The target was an LRAT domain-containing protein from Alteromonadaceae, or possibly one domain of it.

Target sequence: MPIPLLWLGAGLAAGYSALRYADKEHANRQSMGASPGTTTTPVAPVDGSIVCCGIYGVFEHTGIWVDGRIIELAGNGLVRAVSPERFLQHRSGEHIFVACNEAGEPLAEDAVACRAAHKVYTYMPYNLIDNNCHQLCASLITDSQASLTGFGELNNLMAACYQSKVFWQPAVWDAGRHVF

Its binding site joined a largely nonpolar helix near the N-terminus to a patch of short strands and loops. Across both lay a 71-residue minibinder built from two helices.

Starting binder: SSEELYKAVMKFAQAKYQFLIDQYEEAAEEDDDEDSPKAKYLKKQIKETKEFMKFMKENKEEVLALFAALQ

Modelled complex:
């Protein structure tokens, strides 16, 4: 694996959460109405949408959708805006998923999009536990320093903040790239 | 410790592998089509998960060194 440190970072956070919070991880799955890849209805993200893609088929990488770009925390600690294609680069799968409610509407707020845009080109020290990609999304959603490490915890936070179970739907971001 | 973290990652990966297999079997049964777009996506995820676990097992000492460096 040519860039294993960045990719293993998400895996380490998920594994550490599973080690410490086995019962909590089970409860975290109850906030997901549909896991990524288990639904087929495509949804177009809107500004402030939370999006994800797979890492090695095992883990998830998350970011915030703004104006056709995805704002993410890179492994070097840079908060950056990347194209959907670059968001998928060196990651598993060819699909991006967007967090929705049961009606298929994206879980999104304009304030989240605005906060995400203001973070671009800032640095957050990348840390497996304190400052991973899920932590960036959580802090933007809550406008606060949320203490979480895993994808399941992020889903719980989204469910609480948006008062909805989270249904991960295939994202429509480029014609012909979202074949389900 | 690095060994505990390795075991936790492998346990998590094995659980995800089983979950993906269960989802694939449900999709293939519901659609009566082992090659539907959903089933194809799930098969690819299953393959990648298997490859990840194989990589972790074959390179365990290097992975443990990486984990130690990250802590």
């Amino acid at each position: 694996m040519p860039i294993p440190l960045l990719w293993l970072g998400a895996g380490l956070a998920a594994g550490y959460s599973a080690l410490r919070y086995a019962d909590k991880e089970h409860a975290n799955r109850q906030s997901m109405g549909a896991s990524p890849g288990t639904t087929t209805t495509p949804v177009a993200p809107v500004d402030g949408s939370i999006v994800c893609c797979g890492i090695y088929g095992v883990f998830e990488h998350t970011g915030i959708w703004v104006d056709g770009r995805i704002i993410e925390l890179a492994g070097n600690g840079l908060v950056r805006a990347v194209s959907p294609e670059r968001f998928l680069q060196h990651r598993s799968g060819e699909h991006i998923f967007v967090a929705c409610n049961e009606a298929g509407e994206p879980l999104a707020e304009d304030a989240v999009a605005c906060r995400a845009a203001h973070k671009v080109y800032t640095y957050m020290p990348y840390n497996l536990i304190d400052n991973n990609c899920h932590q960036l999304c959580a802090s933007l959603i809550t406008d606060s320093q949320a203490s979480l490490t895993g994808f399941g915890e992020l889903n719980n936070l989204m469910a609480a903040c948006y008062q909805s179970k989270v249904f991960w739907q295939p994202a429509v971001w480029d014609a012909g790239r979202h074949v389900f | 410790s690095s060994e505990e973290l390795y075991k936790a990652v492998m346990k998590f990966a094995q659980a995800k592998y089983q979950f993906l297999i269960d989802q694939y079997e449900e999709a293939a049964e519901e659609d009566d089509d082992e090659d539907s777009p959903k089933a194809k996506y799930l098969k690819k995820q299953i393959k990648e998960t298997k490859e990840f676990m194989k990589f972790m097992k074959e390179n365990k000492e290097e992975v443990l060194a990486l984990f130690a460096a990250l802590q």

Every structure here was a prediction, and every effect on binding was computed from those models rather than measured.

## Candidate 1: positions 23 and 48

We begin with Q to K at position 23 and E to Q at position 48. The binder's Q23 rested on the target's T38, and its E48 hydrogen-bonded to the target's S92. Computed binding held level, so the starting design stayed. K23 still touched T38, and Q48 bonded to the backbone of S92, suggesting that this contact needed no negative charge.

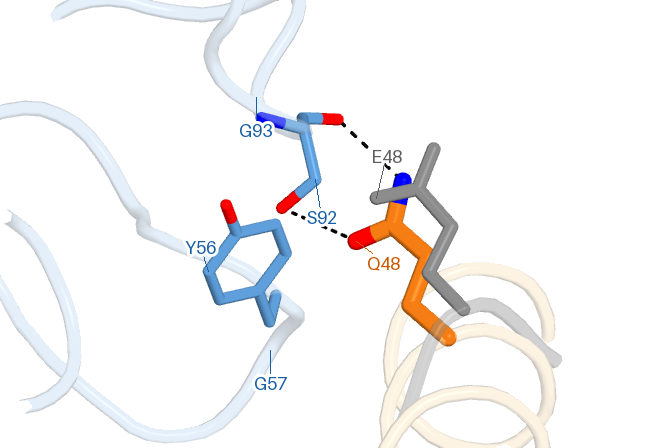
E to Q at position 48 near the target's Y56 and S92, with the old side chain gray, the new one orange and target residues blue. Only one of the repeated predictions is pictured each time, with dashes for its possible hydrogen bonds; a bond that most other predictions lack is treated as absent in the text.

## Candidate 2: positions 44 and 52

Next came K to R at position 44 and F to E at position 52. K44 had formed a salt bridge with the target's E94, while F52 lay against its Y56, V58 and F59. Predicted affinity decreased sharply, and both mutations were dropped. No reliable pose emerged. Since arginine preserves the charge, the likelier culprit was glutamate, which is costly to bury among nonpolar side chains.

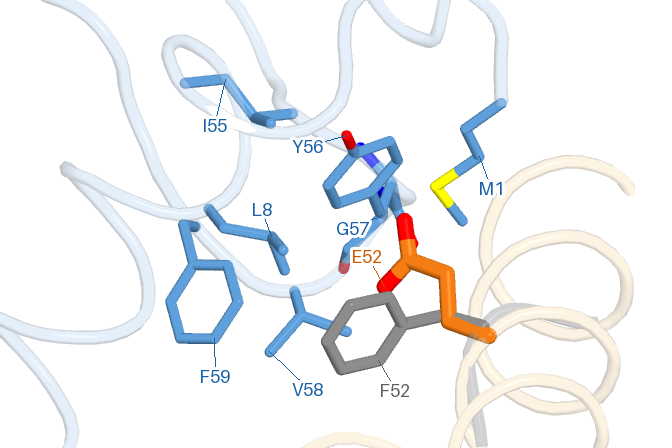
F to E at position 52, overlaid on the earlier pose, with the target's Y56, V58 and F59.

## Candidate 3: positions 8 and 41

This candidate carried A to Y at position 8 and Y to R at position 41. A8 had touched the target's L19, and Y41 had nestled among its G37, H95, F97 and F180. The pair scored far below the start and was discarded. The model could not place the binder with confidence. Tyrosine may have crowded a small space, or arginine may have replaced the aromatic ring poorly.

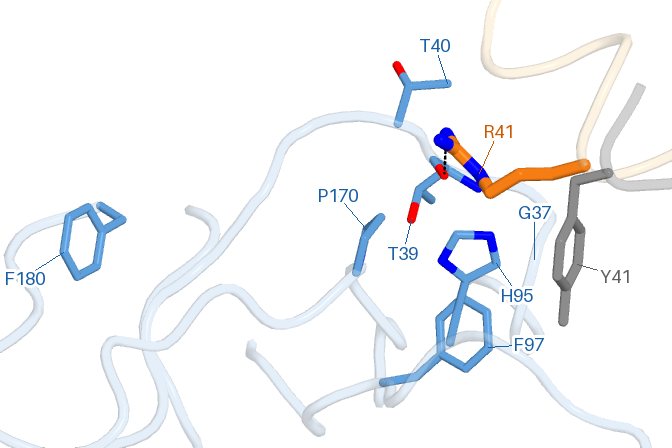
Y to R at position 41, with the target's G37, H95, F97 and F180.

## Candidate 4: positions 5 and 67

Here the mutations were L to F at position 5 and F to Y at position 67. Both old residues contacted the target's L12, and the binder's L5 also reached Y16. Computed binding went down, and neither was kept. The pose was uncertain, though extra bulk or a polar hydroxyl could have fitted badly against this nonpolar helix.

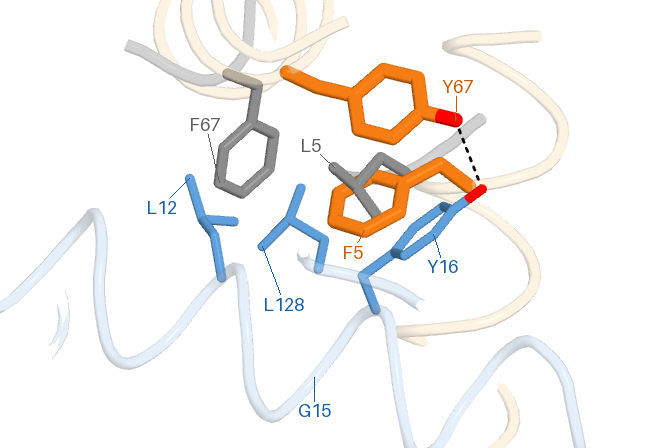
L to F at position 5 and F to Y at position 67, near the target's L12 and Y16.

## Candidate 5: positions 42 and 70

Now consider L to F at position 42 and L to M at position 70. L42 only grazed the target's G37, and L70 sat against its L12. The result was a predicted gain, making this the best design so far. F42 covered the target's G37 and T38, while M70 kept L12 and added L128. Broader packing probably outweighed a lost hydrogen bond between the binder's K16 and the target's G57, and either mutation could have contributed.

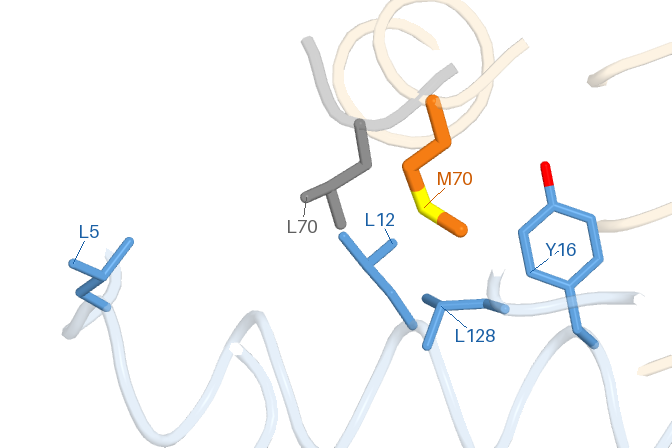
L to M at position 70, with the target's L12, Y16 and L128.

## Candidate 6: positions 41 and 66

On that new background came Y to M at position 41 and L to V at position 66. Y41 occupied its aromatic niche, and L66 touched the target's L8. Computed binding fell steeply, so both were set aside. No dependable complex was predicted. Methionine lacks a flat ring and valine has less reach than leucine, so packing may have suffered at either place.

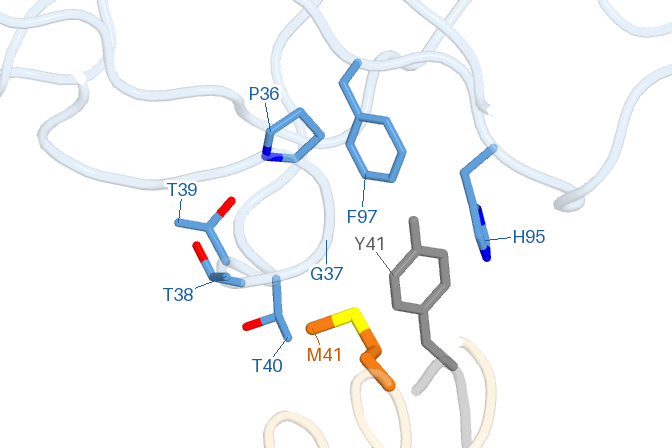
Y to M at position 41, with the target's G37, H95 and F97.

## Candidate 7: positions 41 and 52

This candidate combined Y to F at position 41, whose ring met the target's H95, F97 and F180, with F to I at position 52, whose ring met Y56, V58 and F59. It scored far below the best design so far and went no further. Again the pose was unresolved. The missing hydroxyl at 41 may have mattered, or branched isoleucine may have failed to cover the same surface as a ring.

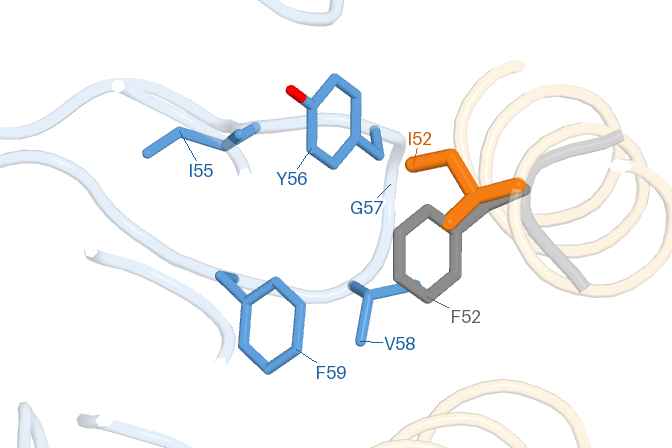
F to I at position 52, overlaid on the earlier pose, with the target's Y56, V58 and F59.

## Candidate 8: positions 5 and 52

The next pair was L to D at position 5 and F to L at position 52. The binder's L5 then lay against the target's Y16 and L19, with F52 still on the patch around V58. A large predicted loss ruled the pair out, and the binder's placement was unclear. Aspartate likely suited the nonpolar helix poorly. Still, glutamate, isoleucine and leucine at 52 had each accompanied a steep drop, hinting that the ring itself mattered.

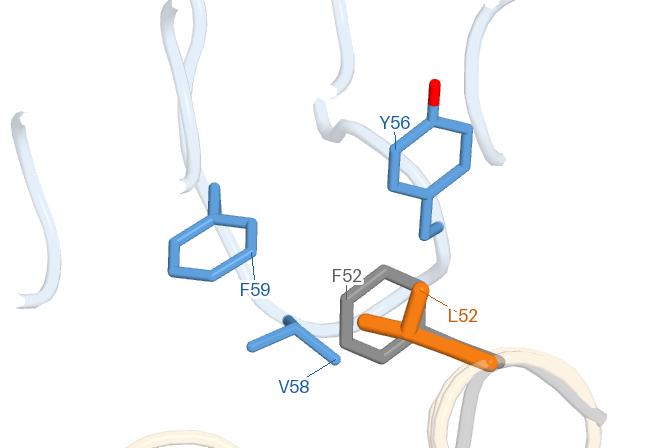
F to L at position 52, overlaid on the earlier pose, with the target's Y56, V58 and F59.

## Candidate 9: positions 38 and 42

Then came K to I at position 38 and F to Y at position 42. The binder's K38 hydrogen-bonded to the backbone of the target's T38 and touched T38 and T40, while F42 covered G37 and T38. The combination was computed to be unfavorable and was not retained. I38 touched only T40, and Y42 bonded to the backbone of G37 and T38 but stopped packing against T38. The new bonds apparently did not repay what was lost, perhaps because a hydroxyl must shed water to make them.

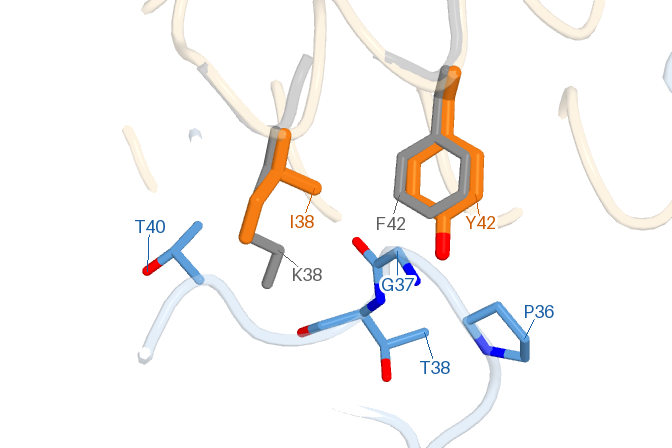
K to I at position 38 and F to Y at position 42, with the target's G37, T38 and T40.

## Candidate 10: positions 16 and 55

Here we had K to R at position 16 and F to Y at position 55. K16 packed against the target's V58, bonded to its backbone and formed a salt bridge with E60. F55 touched the target's I3 and W7. Predicted affinity increased, and both mutations were carried forward. R16 kept the lysine's interactions, although it came near the target's positively charged R29, and Y55 retained only I3. Arginine may have offered better bonding geometry, but the contacts did not explain the gain.

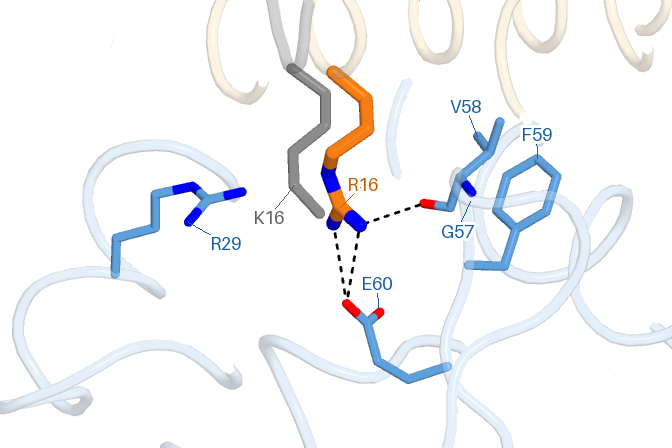
K to R at position 16, with the target's R29, V58 and E60.

## Candidate 11: positions 9 and 66

This candidate brought V to I at position 9 and L to M at position 66. V9 contacted the target's L12, and L66 its L5 and L8. Computed binding went up, giving a new best design so far. Yet I9 only brushed the target's L12 and F59, and M66 kept just L8. Flexible methionine may have settled more comfortably, though the contacts offered no clear reason.

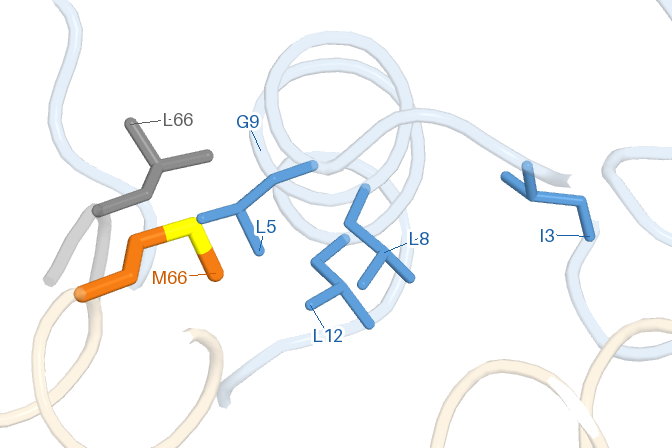
L to M at position 66, with the target's L5, L8 and L12.

## Candidate 12: positions 12, 20 and 33

Three mutations came together: F to K at position 12, L to N at position 20 and D to S at position 33. F12 lay against the target's E25, V58 and F59, L20 skimmed its G57, and D33, in the binder's loop, had no steady partner. The candidate scored above the best design so far and replaced it.

K12 packed against the target's A18, V58 and F59, presumably using its long hydrocarbon stem. N20 hydrogen-bonded to the backbone of G57, and S33 remained free. The binder's F19 also gained the target's T38, while its K38 let go of T40. The new backbone bond was a plausible source of the gain, but no mutation was tested alone.

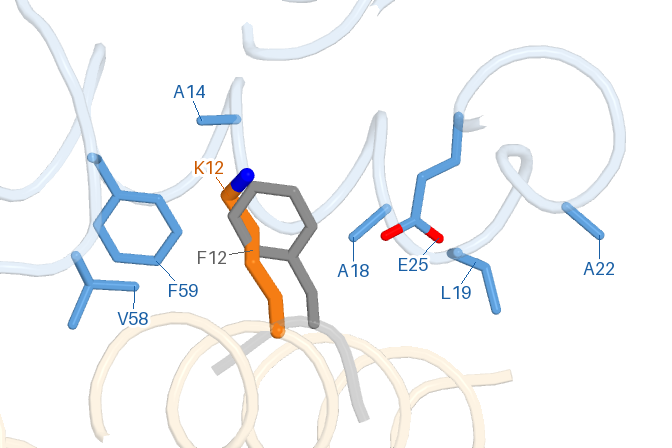
F to K at position 12, with the target's A18, E25, V58 and F59.

## Candidate 13: positions 2 and 28

Next were S to A at position 2 and A to V at position 28, neither in steady contact with the target. Predicted affinity was about the same, and neither was adopted. The new residues also stayed clear. Elsewhere, the binder's K44 gained a salt bridge to the target's E94, while its K38 lost a backbone bond and its T49 some packing, shifts that perhaps offset one another.

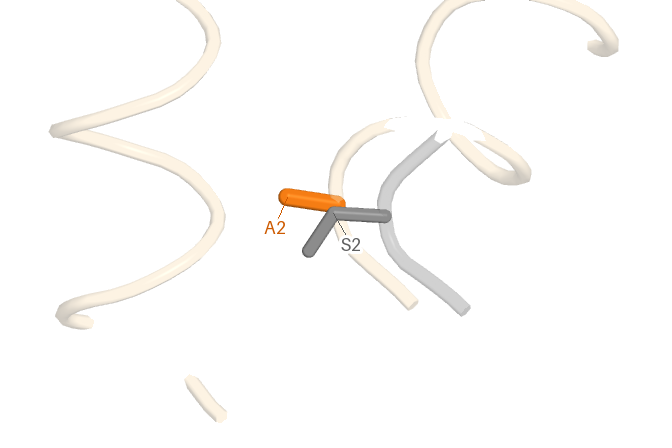
S to A at position 2, with no target residue close enough to draw.

## Candidate 14: positions 15 and 67

This pair was A to S at position 15, which had no steady contact, and F to L at position 67, which touched the target's L12. Computed binding hardly moved, and the best design so far stood. S15 found no partner and L67 still reached L12, suggesting that this spot needed no aromatic ring.

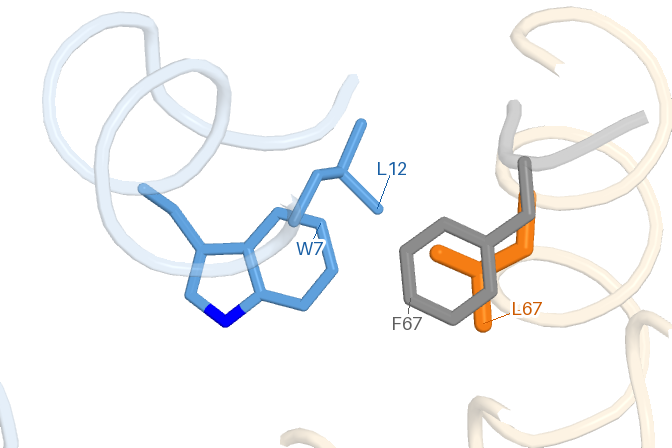
F to L at position 67, with the target's W7 and L12.

## Candidate 15: positions 38 and 49

Now take K to R at position 38 and T to A at position 49. K38 touched the target's T38 and bonded to its backbone. T49 bonded to the backbones of the target's Y56 and G57 and packed against V58. The pair was computed to be neutral and was left behind. R38 packed against T38 and T40 without the hydrogen bond, and A49 kept only the main-chain bond to Y56. That bond needs no particular side chain, which may explain the tolerance.

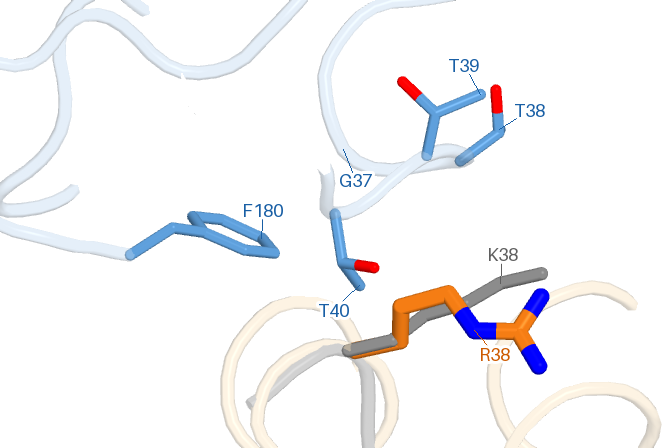
K to R at position 38, with the target's T38 and T40.

## Candidate 16: positions 48 and 49

Here E to A at position 48 joined T to A at position 49. E48 had bonded to the target's S92, and T49 had engaged Y56, G57 and V58. The candidate scored level with the best design so far, which remained in place. A48 touched Y56, and A49 kept its main-chain bond and touched G57. Neighbors seemed to compensate, as the binder's Q45 reached the target's G57 and S92 and its K44 paired with E94.

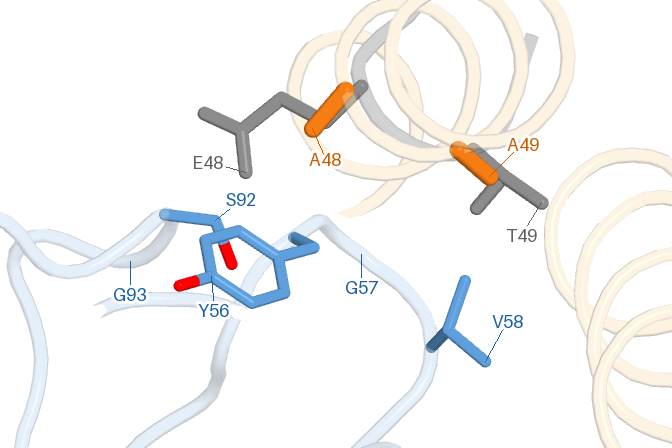
E to A at position 48 and T to A at position 49, with the target's Y56, G57 and S92.

## Candidate 17: positions 38 and 62

This candidate paired K to R at position 38, which held the target's T38, with E to D at position 62, which had no steady contact. There was no clear predicted gain or loss, and neither was kept. R38 touched only T40, D62 stayed free, and the binder's F19 slipped off the target's S35 and T38. This edge of the interface apparently tolerated some rearrangement.

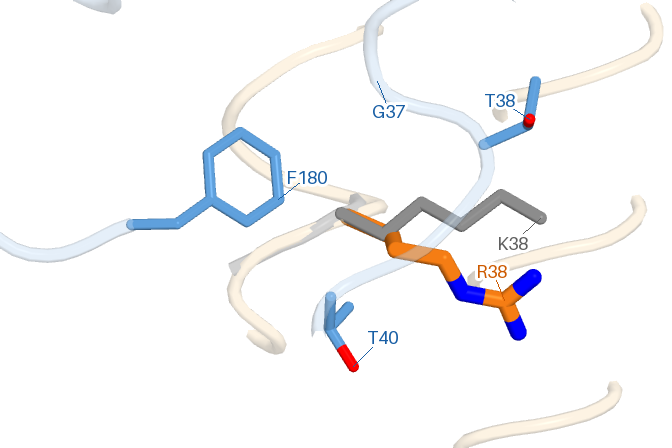
K to R at position 38, with the target's G37, T38 and T40.

## What the predictions favor

The best design overall was candidate 12, which included the mutations from candidates 5, 10 and 11. It scored far above the start, with a confidently predicted interface.

Final binder: SSEELYKAIMKKAQARYQFNIDQYEEAAEEDDSEDSPKAKYFKKQIKETKEFMKYMKENKEEVLAMFAAMQ

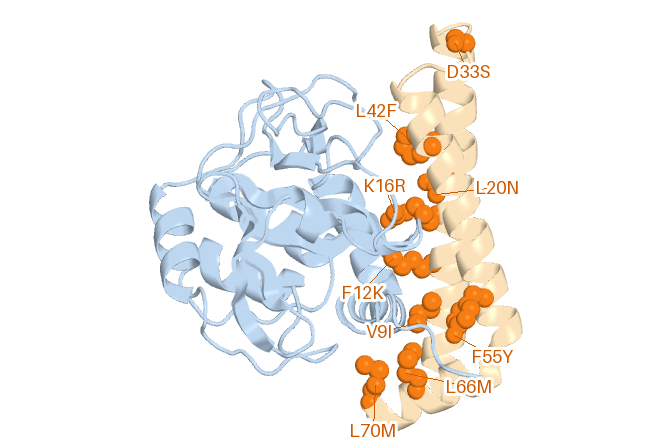
The final complex, with the target pale blue, the binder pale orange and side chains that differ from the start as orange spheres.

The predictions favored keeping the binder's Y41 among the target's G37, H95, F97 and F180, and its F52 against Y56, V58 and F59. Every replacement of either accompanied a large predicted loss, though always alongside another mutation.

Along the target's N-terminal helix, they favored nonpolar binder residues: L5, A8, I9, M66, M70 and either F or L at 67. Around the target's G57 to E60, they favored polar groups that meet the backbone or pair with a charge, as the binder's N20 and R16 did, with the stem of its K12 providing packing. The loop around the target's T38 suited phenylalanine at binder position 42 and lysine or arginine at 38. Binder positions 23, 48 and 49 appeared forgiving.

The changes to avoid, as far as paired mutations could show, were disturbing Y41 or F52, placing acidic groups on nonpolar patches, crowding positions 5 and 8, and trading close packing for extra hydrogen bonds.